Mutations in a minibinder against a PqqD family protein

The target is a PqqD family protein from Sphingomonadales: MKLEIESTVSHDDAVIFSDLDNNIVMMNVENGEYYDFDEIASYIWRKLDEPIIIKQLCADLCDAFTVDAATCQADTLEFLDDLLGRKLIVTH

The starting binder is: MRVIRNDSRAWRLLRRAYSFFARALRAETDAERRRAAERAEEALRERKREVESEGRARLKGRDGEILLVLGEALAEALERRILRILR

The predicted pose of the binder on its target:
Amino acid sequence: MKLEIESTVSHDDAVIFSDLDNNIVMMNVENGEYYDFDEIASYIWRKLDEPIIIKQLCADLCDAFTVDAATCQADTLEFLDDLLGRKLIVTH
Amino acid sequence: MRVIRNDSRAWRLLRRAYSFFARALRAETDAERRRAAERAEEALRERKREVESEGRARLKGRDGEILLVLGEALAEALERRILRILR
């Protein structure tokens, strides 16, 4: 499934994660993988605590990190598609 | 995002605890939910004993330290979720 800029996403409720020294770590029970998120990925993850439209998330990222809007959108969509494929987030 | 794989006994116990937690989330009755949550808690206690036993024997190298820190953070997060169910 492919996300669009108008998609709404949030955490999968079954995902267990923790904030370790300002970085998010999490466990995927289905495949036994651990994930260690960097600063930007951790920021994105925290924004998904509540359902958010990806367009809004990208706007927030550009505000927070002063990054090129088109690049930010493309990278964010790619990252969120990866999380969706790993069943770490859900769509609404 | 870095992806890390682990096959230690402590990690397998953490994964077992998570499996029971996921079962609790799917439970349709309070009795089923509590039983699954109790099993998850039991697995976490066993994991804690395993980690403490290994603490008496020196932890091996840098990889062991990293996995211990990540495992502790995740175990604490899972325990908080389990305790909410058991309240």

All structures and binding effects described here are computed, and none has been measured.

The first round mutates binder Tyr18 to Gly. The tyrosine, on helix 1, lies against target Ala14, Ile16, Met27 and Val29 and hydrogen-bonds to the Ala14 backbone. The variant is predicted to gain a great deal of affinity, and it becomes the baseline. Glycine only grazes Met27 and Val29, but binder Ile4 gains contact with target Tyr35 and Asp36. Perhaps the bulky ring keeps the rest of the binder from settling.

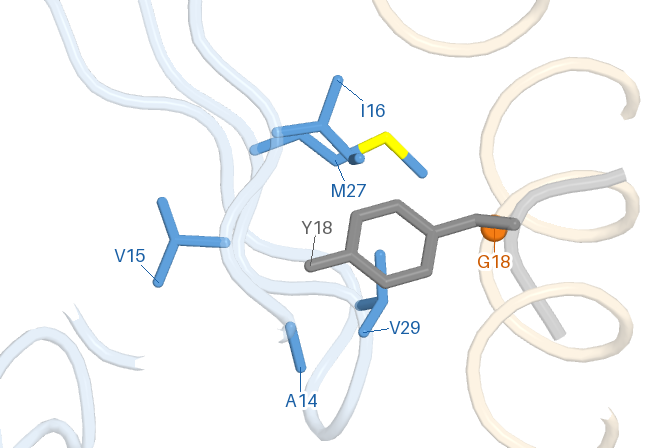
Tyr18 to Gly, with the old side chain gray, the new residue orange, and target Ala14, Ile16, Met27 and Val29 blue. The close-ups each come from a single predicted structure, whose polar contacts are dashed; a bond that most other predictions lack is treated as absent in the text.

Next, binder Phe21, which rests on target Ile16, goes to Glu. After this mutation the binder is expected to bind far more loosely, so Phe stays. No reliable bound arrangement emerges, plausibly because a carboxylate is costly to bury against isoleucine.

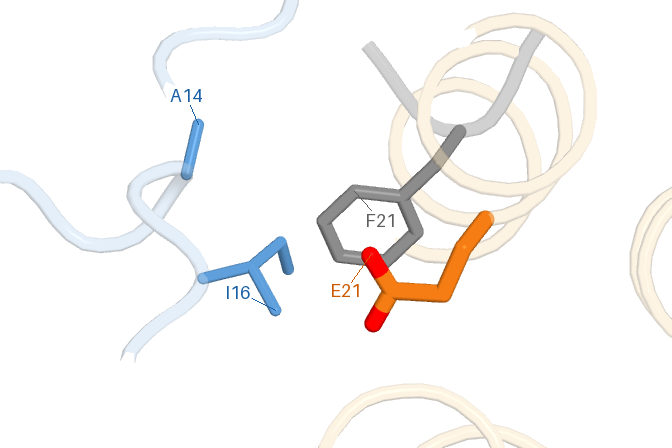
Phe21 to Glu, near target Ala14 and Ile16.

Binder Met1 to Tyr alters the N-terminal residue, which nestles among target Tyr35, Phe37 and Arg86. In the calculation this hurts binding badly, and it is dropped. The complex can no longer be modelled with confidence. The site may need a flexible side chain where a rigid ring cannot fit.

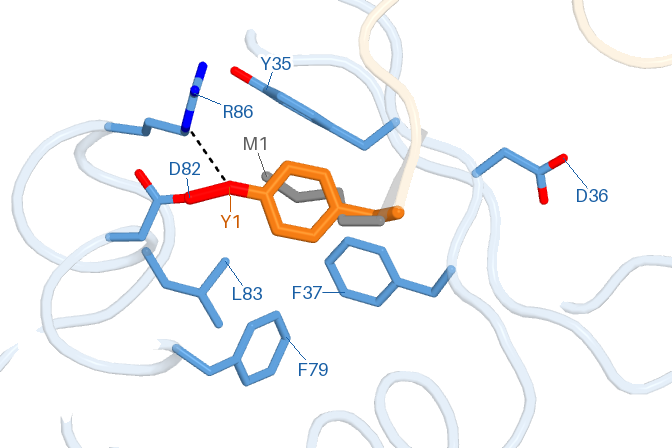
Met1 to Tyr, among target Tyr35, Phe37, Leu83 and Arg86.

Binder Arg2 holds target Asp36 by both a backbone hydrogen bond and a salt bridge. With Arg2 to Met, predicted affinity roughly matches the baseline, which stands. The backbone bond survives without the salt bridge, suggesting that the main chain matters more here.

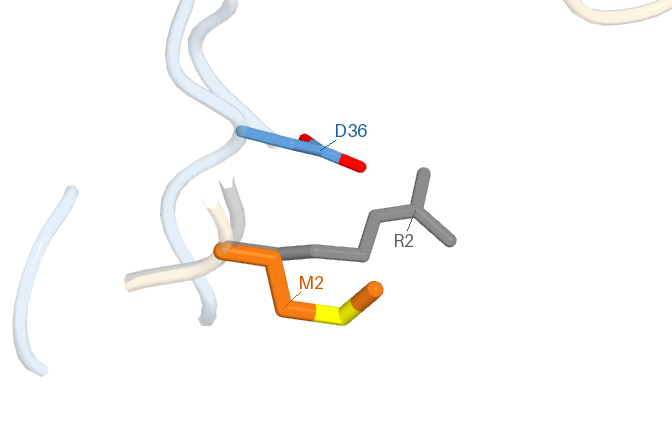
Arg2 to Met, beside target Asp36.

The next round combines Leu25 to Arg, Arg47 to Trp and Ala75 to Glu, on binder helices 1, 2 and 3 respectively. Leu25 touches target Ala14, while the others make no lasting contact. If tested, the trio is expected to come out far ahead, and all three enter the baseline. Arg25 forms salt bridges with target Asp13 and Glu30, and binder Arg62 gains one with target Asp21. Trp47 and Glu75 stay off the interface, but this round alone cannot assign the credit.

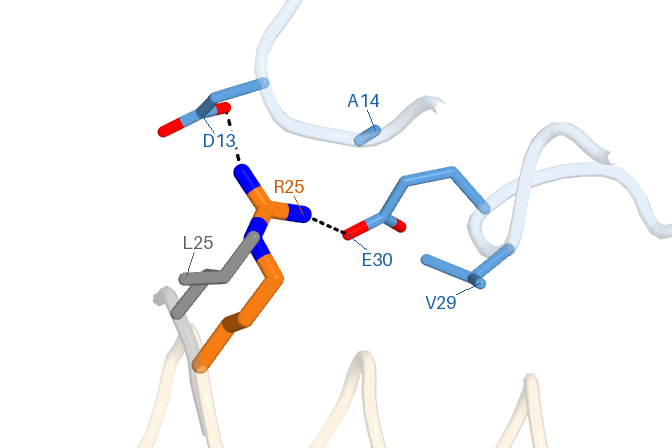
Leu25 to Arg, near target Asp13, Ala14 and Glu30.

Binder Arg25 to Leu then reverts just the residue that bridges target Asp13 and Glu30. This is computed to be about neutral for binding, and Arg is retained. Leucine only brushes Asp13 and Ala14, so the bridges look dispensable. The earlier gain probably comes from Trp47, Glu75 or both, perhaps through the binder's own fold.

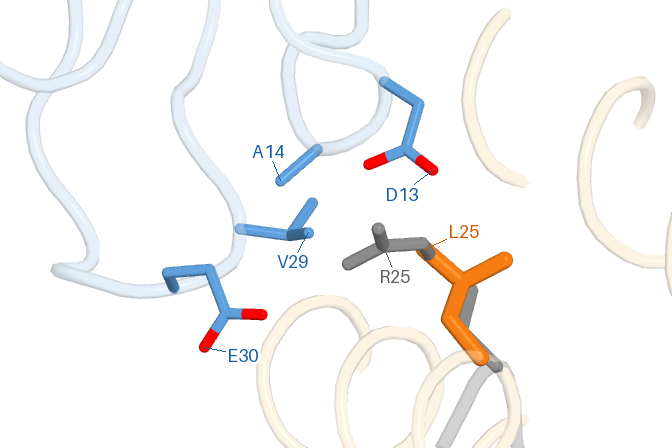
Arg25 to Leu, near target Asp13, Ala14 and Glu30.

On helix 3, binder Ala73 to Thr enlarges a residue that sits just at the surface of target Ile16, Phe17 and Ser18. The variant is predicted to lose much of its affinity and is discarded. Threonine hydrogen-bonds to Ser18, but binder Ile4 leaves target Tyr35 and Asp36. The branched side chain may be too large for the gap between helix and strand.

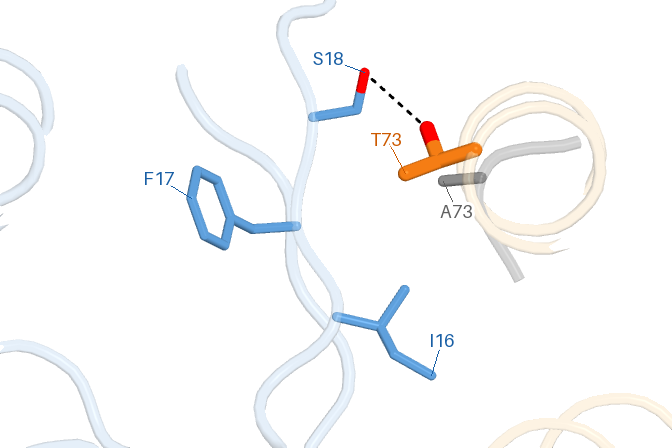
Ala73 to Thr, facing target Ile16, Phe17 and Ser18.

Binder Ile66, also on helix 3, contacts target Val25 and Asp36. After Ile66 to Leu, the binder is expected to bind much as before, and the baseline stands. Leucine reaches the same partners, so the exact branching seems unimportant.

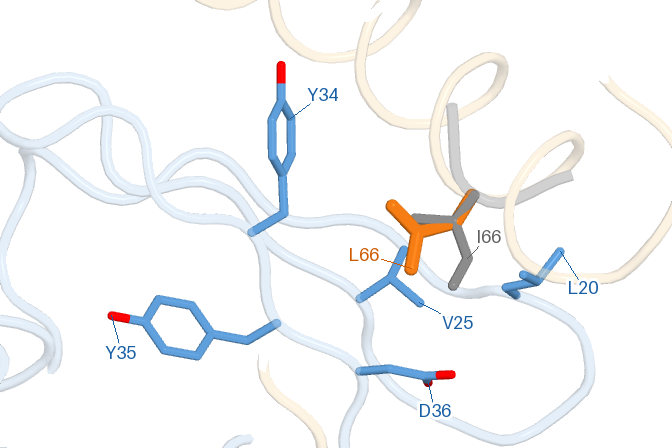
Ile66 to Leu, against target Val25 and Asp36.

Binder Ala22 to Leu, Arg62 to Lys and Val69 to Tyr come together. Ala22 touches target Val29 and Glu30, Arg62 pairs with target Asp21 and Asp36, and Val69 meets target Ser18. As modelled, the combination hurts binding and is not kept. Leu22 adds target Ala14, Lys62 loses the Asp21 bridge, and Tyr69 shifts to target Asp19 and Leu20. Either the added bulk or the lost bridge could be responsible.

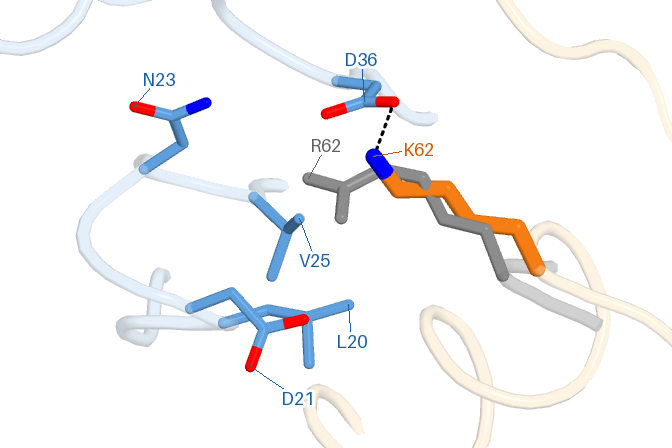
Arg62 to Lys, near target Asp21 and Asp36.

Binder Ala73 to Leu revisits the light contact with target Ile16, Phe17 and Ser18. Predicted affinity falls far below the baseline, so Ala remains. Leucine presses on Ile16 and Phe17, while binder Leu14, Val69 and Arg81 each lose a contact. Since polar and nonpolar replacements both suffer, size is the likely problem.

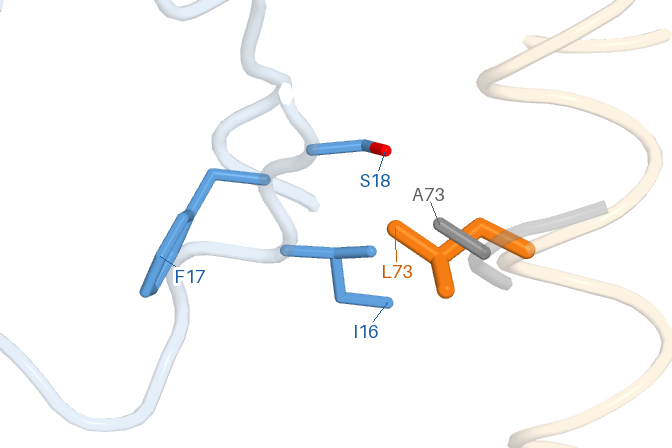
Ala73 to Leu, facing target Ile16, Phe17 and Ser18.

Another round joins binder Leu14 to Tyr, Ile66 to Met and Leu74 to Asn. On the target, Leu14 covers Met27 and Tyr34, Ile66 covers Val25 and Asp36, and Leu74 covers Ile16. In a test, this variant would be expected to finish far behind the baseline, and it is set aside. Tyr14 loses Tyr34, Met66 adds it, and Asn74 puts an amide against Ile16. Polar groups on a hydrophobic surface are a plausible cause, though no mutation is isolated.

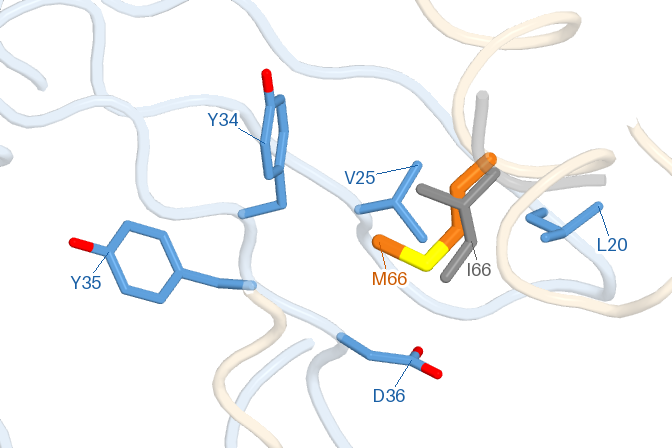
Ile66 to Met, near target Val25, Tyr34 and Asp36.

Binder Ala77 to Pro changes a helix 3 residue that skims target Ile16. It is a large predicted loss for binding and is dropped. Proline makes no stable contact, and binder Arg81 loses its hydrogen bond to the target Asp13 backbone. Lacking an amide hydrogen, proline probably distorts the helix.

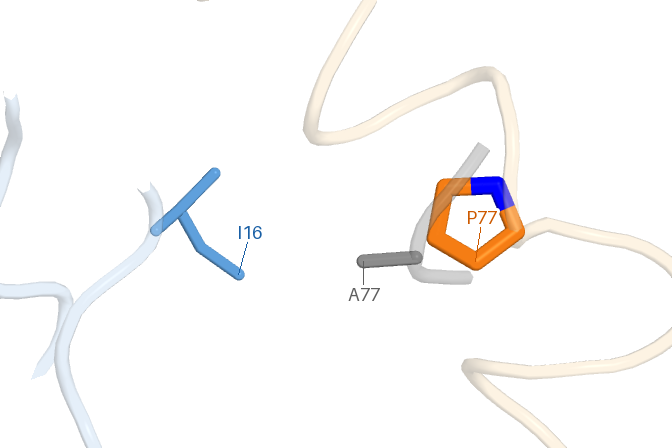
Ala77 to Pro, beside target Ile16.

Binder Arg25 to Glu reverses the charge paired with target Asp13 and Glu30. The variant is predicted to keep about the same affinity, and the baseline is unchanged. Glutamate loses both bridges and scarcely reaches Asp13, again suggesting that this position contributes little.

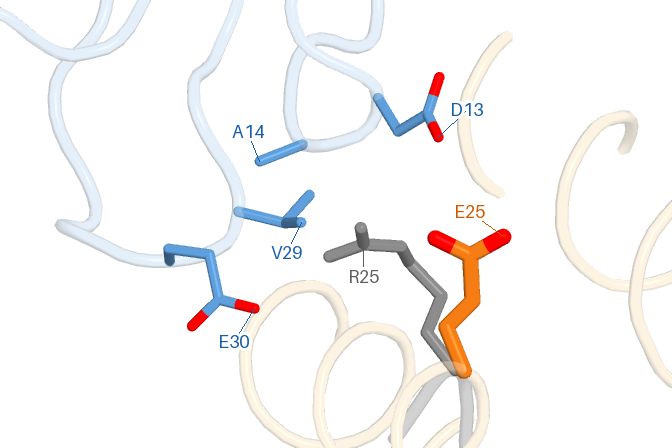
Arg25 to Glu, near target Asp13 and Glu30.

Binder Ile4 to Pro, Ala22 to Arg and Arg26 to Ala follow. Ile4 lies along target Tyr34, Tyr35 and Asp36, with a backbone hydrogen bond to Tyr34. Ala22 touches target Val29 and Glu30, and Arg26 bridges to that glutamate. After these mutations the binder is expected to bind more loosely, and none is kept. Pro4 loses the backbone bond and touches only Tyr34, Arg22 keeps its neighbours, and Ala26 loses the bridge. Broken backbone pairing is a reasonable suspect, but the effects cannot be separated.

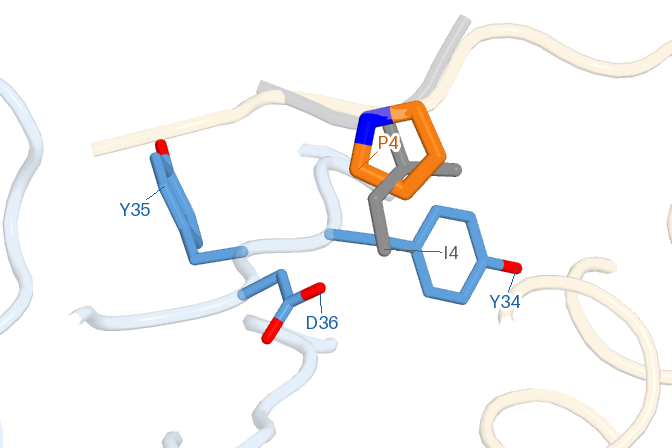
Ile4 to Pro, along target Tyr34, Tyr35 and Asp36.

Next come binder Arg5 to Tyr, Gly18 to Tyr and Arg26 to Asn. The arginines pair with target Glu33 and Glu30 respectively, and Gly18 just reaches target Met27 and Val29. The calculation finds that the set hurts binding, so the baseline holds. Both bridges go, and Tyr5 rests on target Gly32 and Glu33. Tyr18 hydrogen-bonds to the target backbone at Ala14 and Ile16, while binder Ile4 loses target Tyr35 and Asp36. That mirrors the first round and fits an obstructing ring, although the lost bridges may also count.

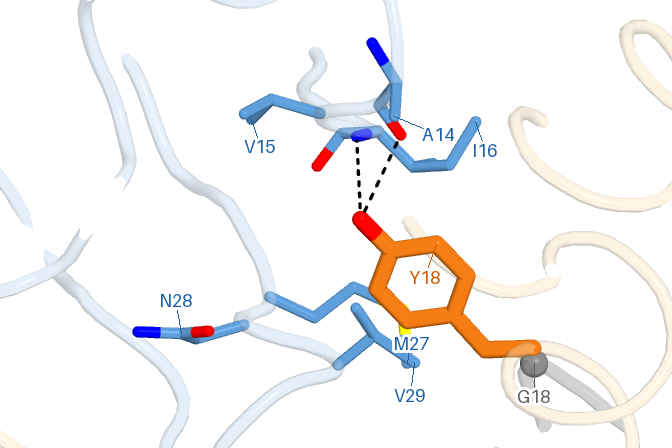
Gly18 to Tyr, among target Ala14, Ile16, Met27 and Val29.

Binder Val69 to Gln replaces a nonpolar contact with target Ser18. Predicted affinity is about level with the baseline, and Val stays. Glutamine hydrogen-bonds to Ser18 and the backbone of target Asp19, which may only repay the cost of shedding water.

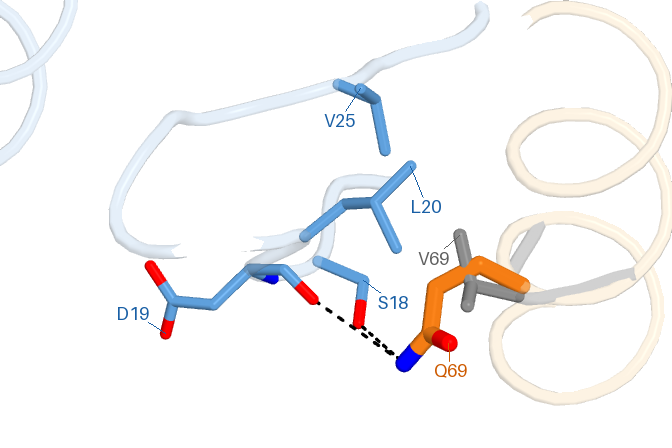
Val69 to Gln, near target Ser18, Asp19 and Leu20.

The best design carries Tyr18 to Gly, Leu25 to Arg, Arg47 to Trp and Ala75 to Glu, and is predicted to bind far better than the start, with a confidently modelled interface: MRVIRNDSRAWRLLRRAGSFFARARRAETDAERRRAAERAEEALREWKREVESEGRARLKGRDGEILLVLGEALEEALERRILRILR

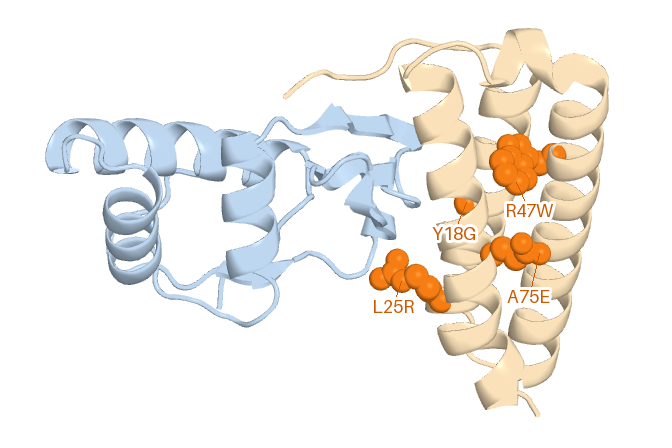
The final complex, with the target pale blue, the binder pale orange and the side chains that differ from the start as orange spheres.

The predictions favor a binder whose N-terminus pairs backbone to backbone with target Tyr34 and Asp36, through binder positions 4 and 2, while Met1 tucks among target Tyr35, Phe37, Leu83 and Arg86. Hydrophobic binder residues cover target Ile16, Val25, Met27 and Tyr34. Phe21 has the clearest support, position 66 accepts Ile or Leu, and the case for Leu14, Leu70 and Leu74 rests on contacts or combined mutations.

They also favor small residues where the binder helices approach the target, Gly at 18 and Ala at 73, and keeping Trp47 and Glu75 although neither steadily touches it. Salt bridges from binder positions 2 and 25 and extra hydrogen bonds from 69 add little predicted affinity. The things to avoid are tyrosine at 1 or 18, an acid at 21, added bulk at 73 and proline at 77.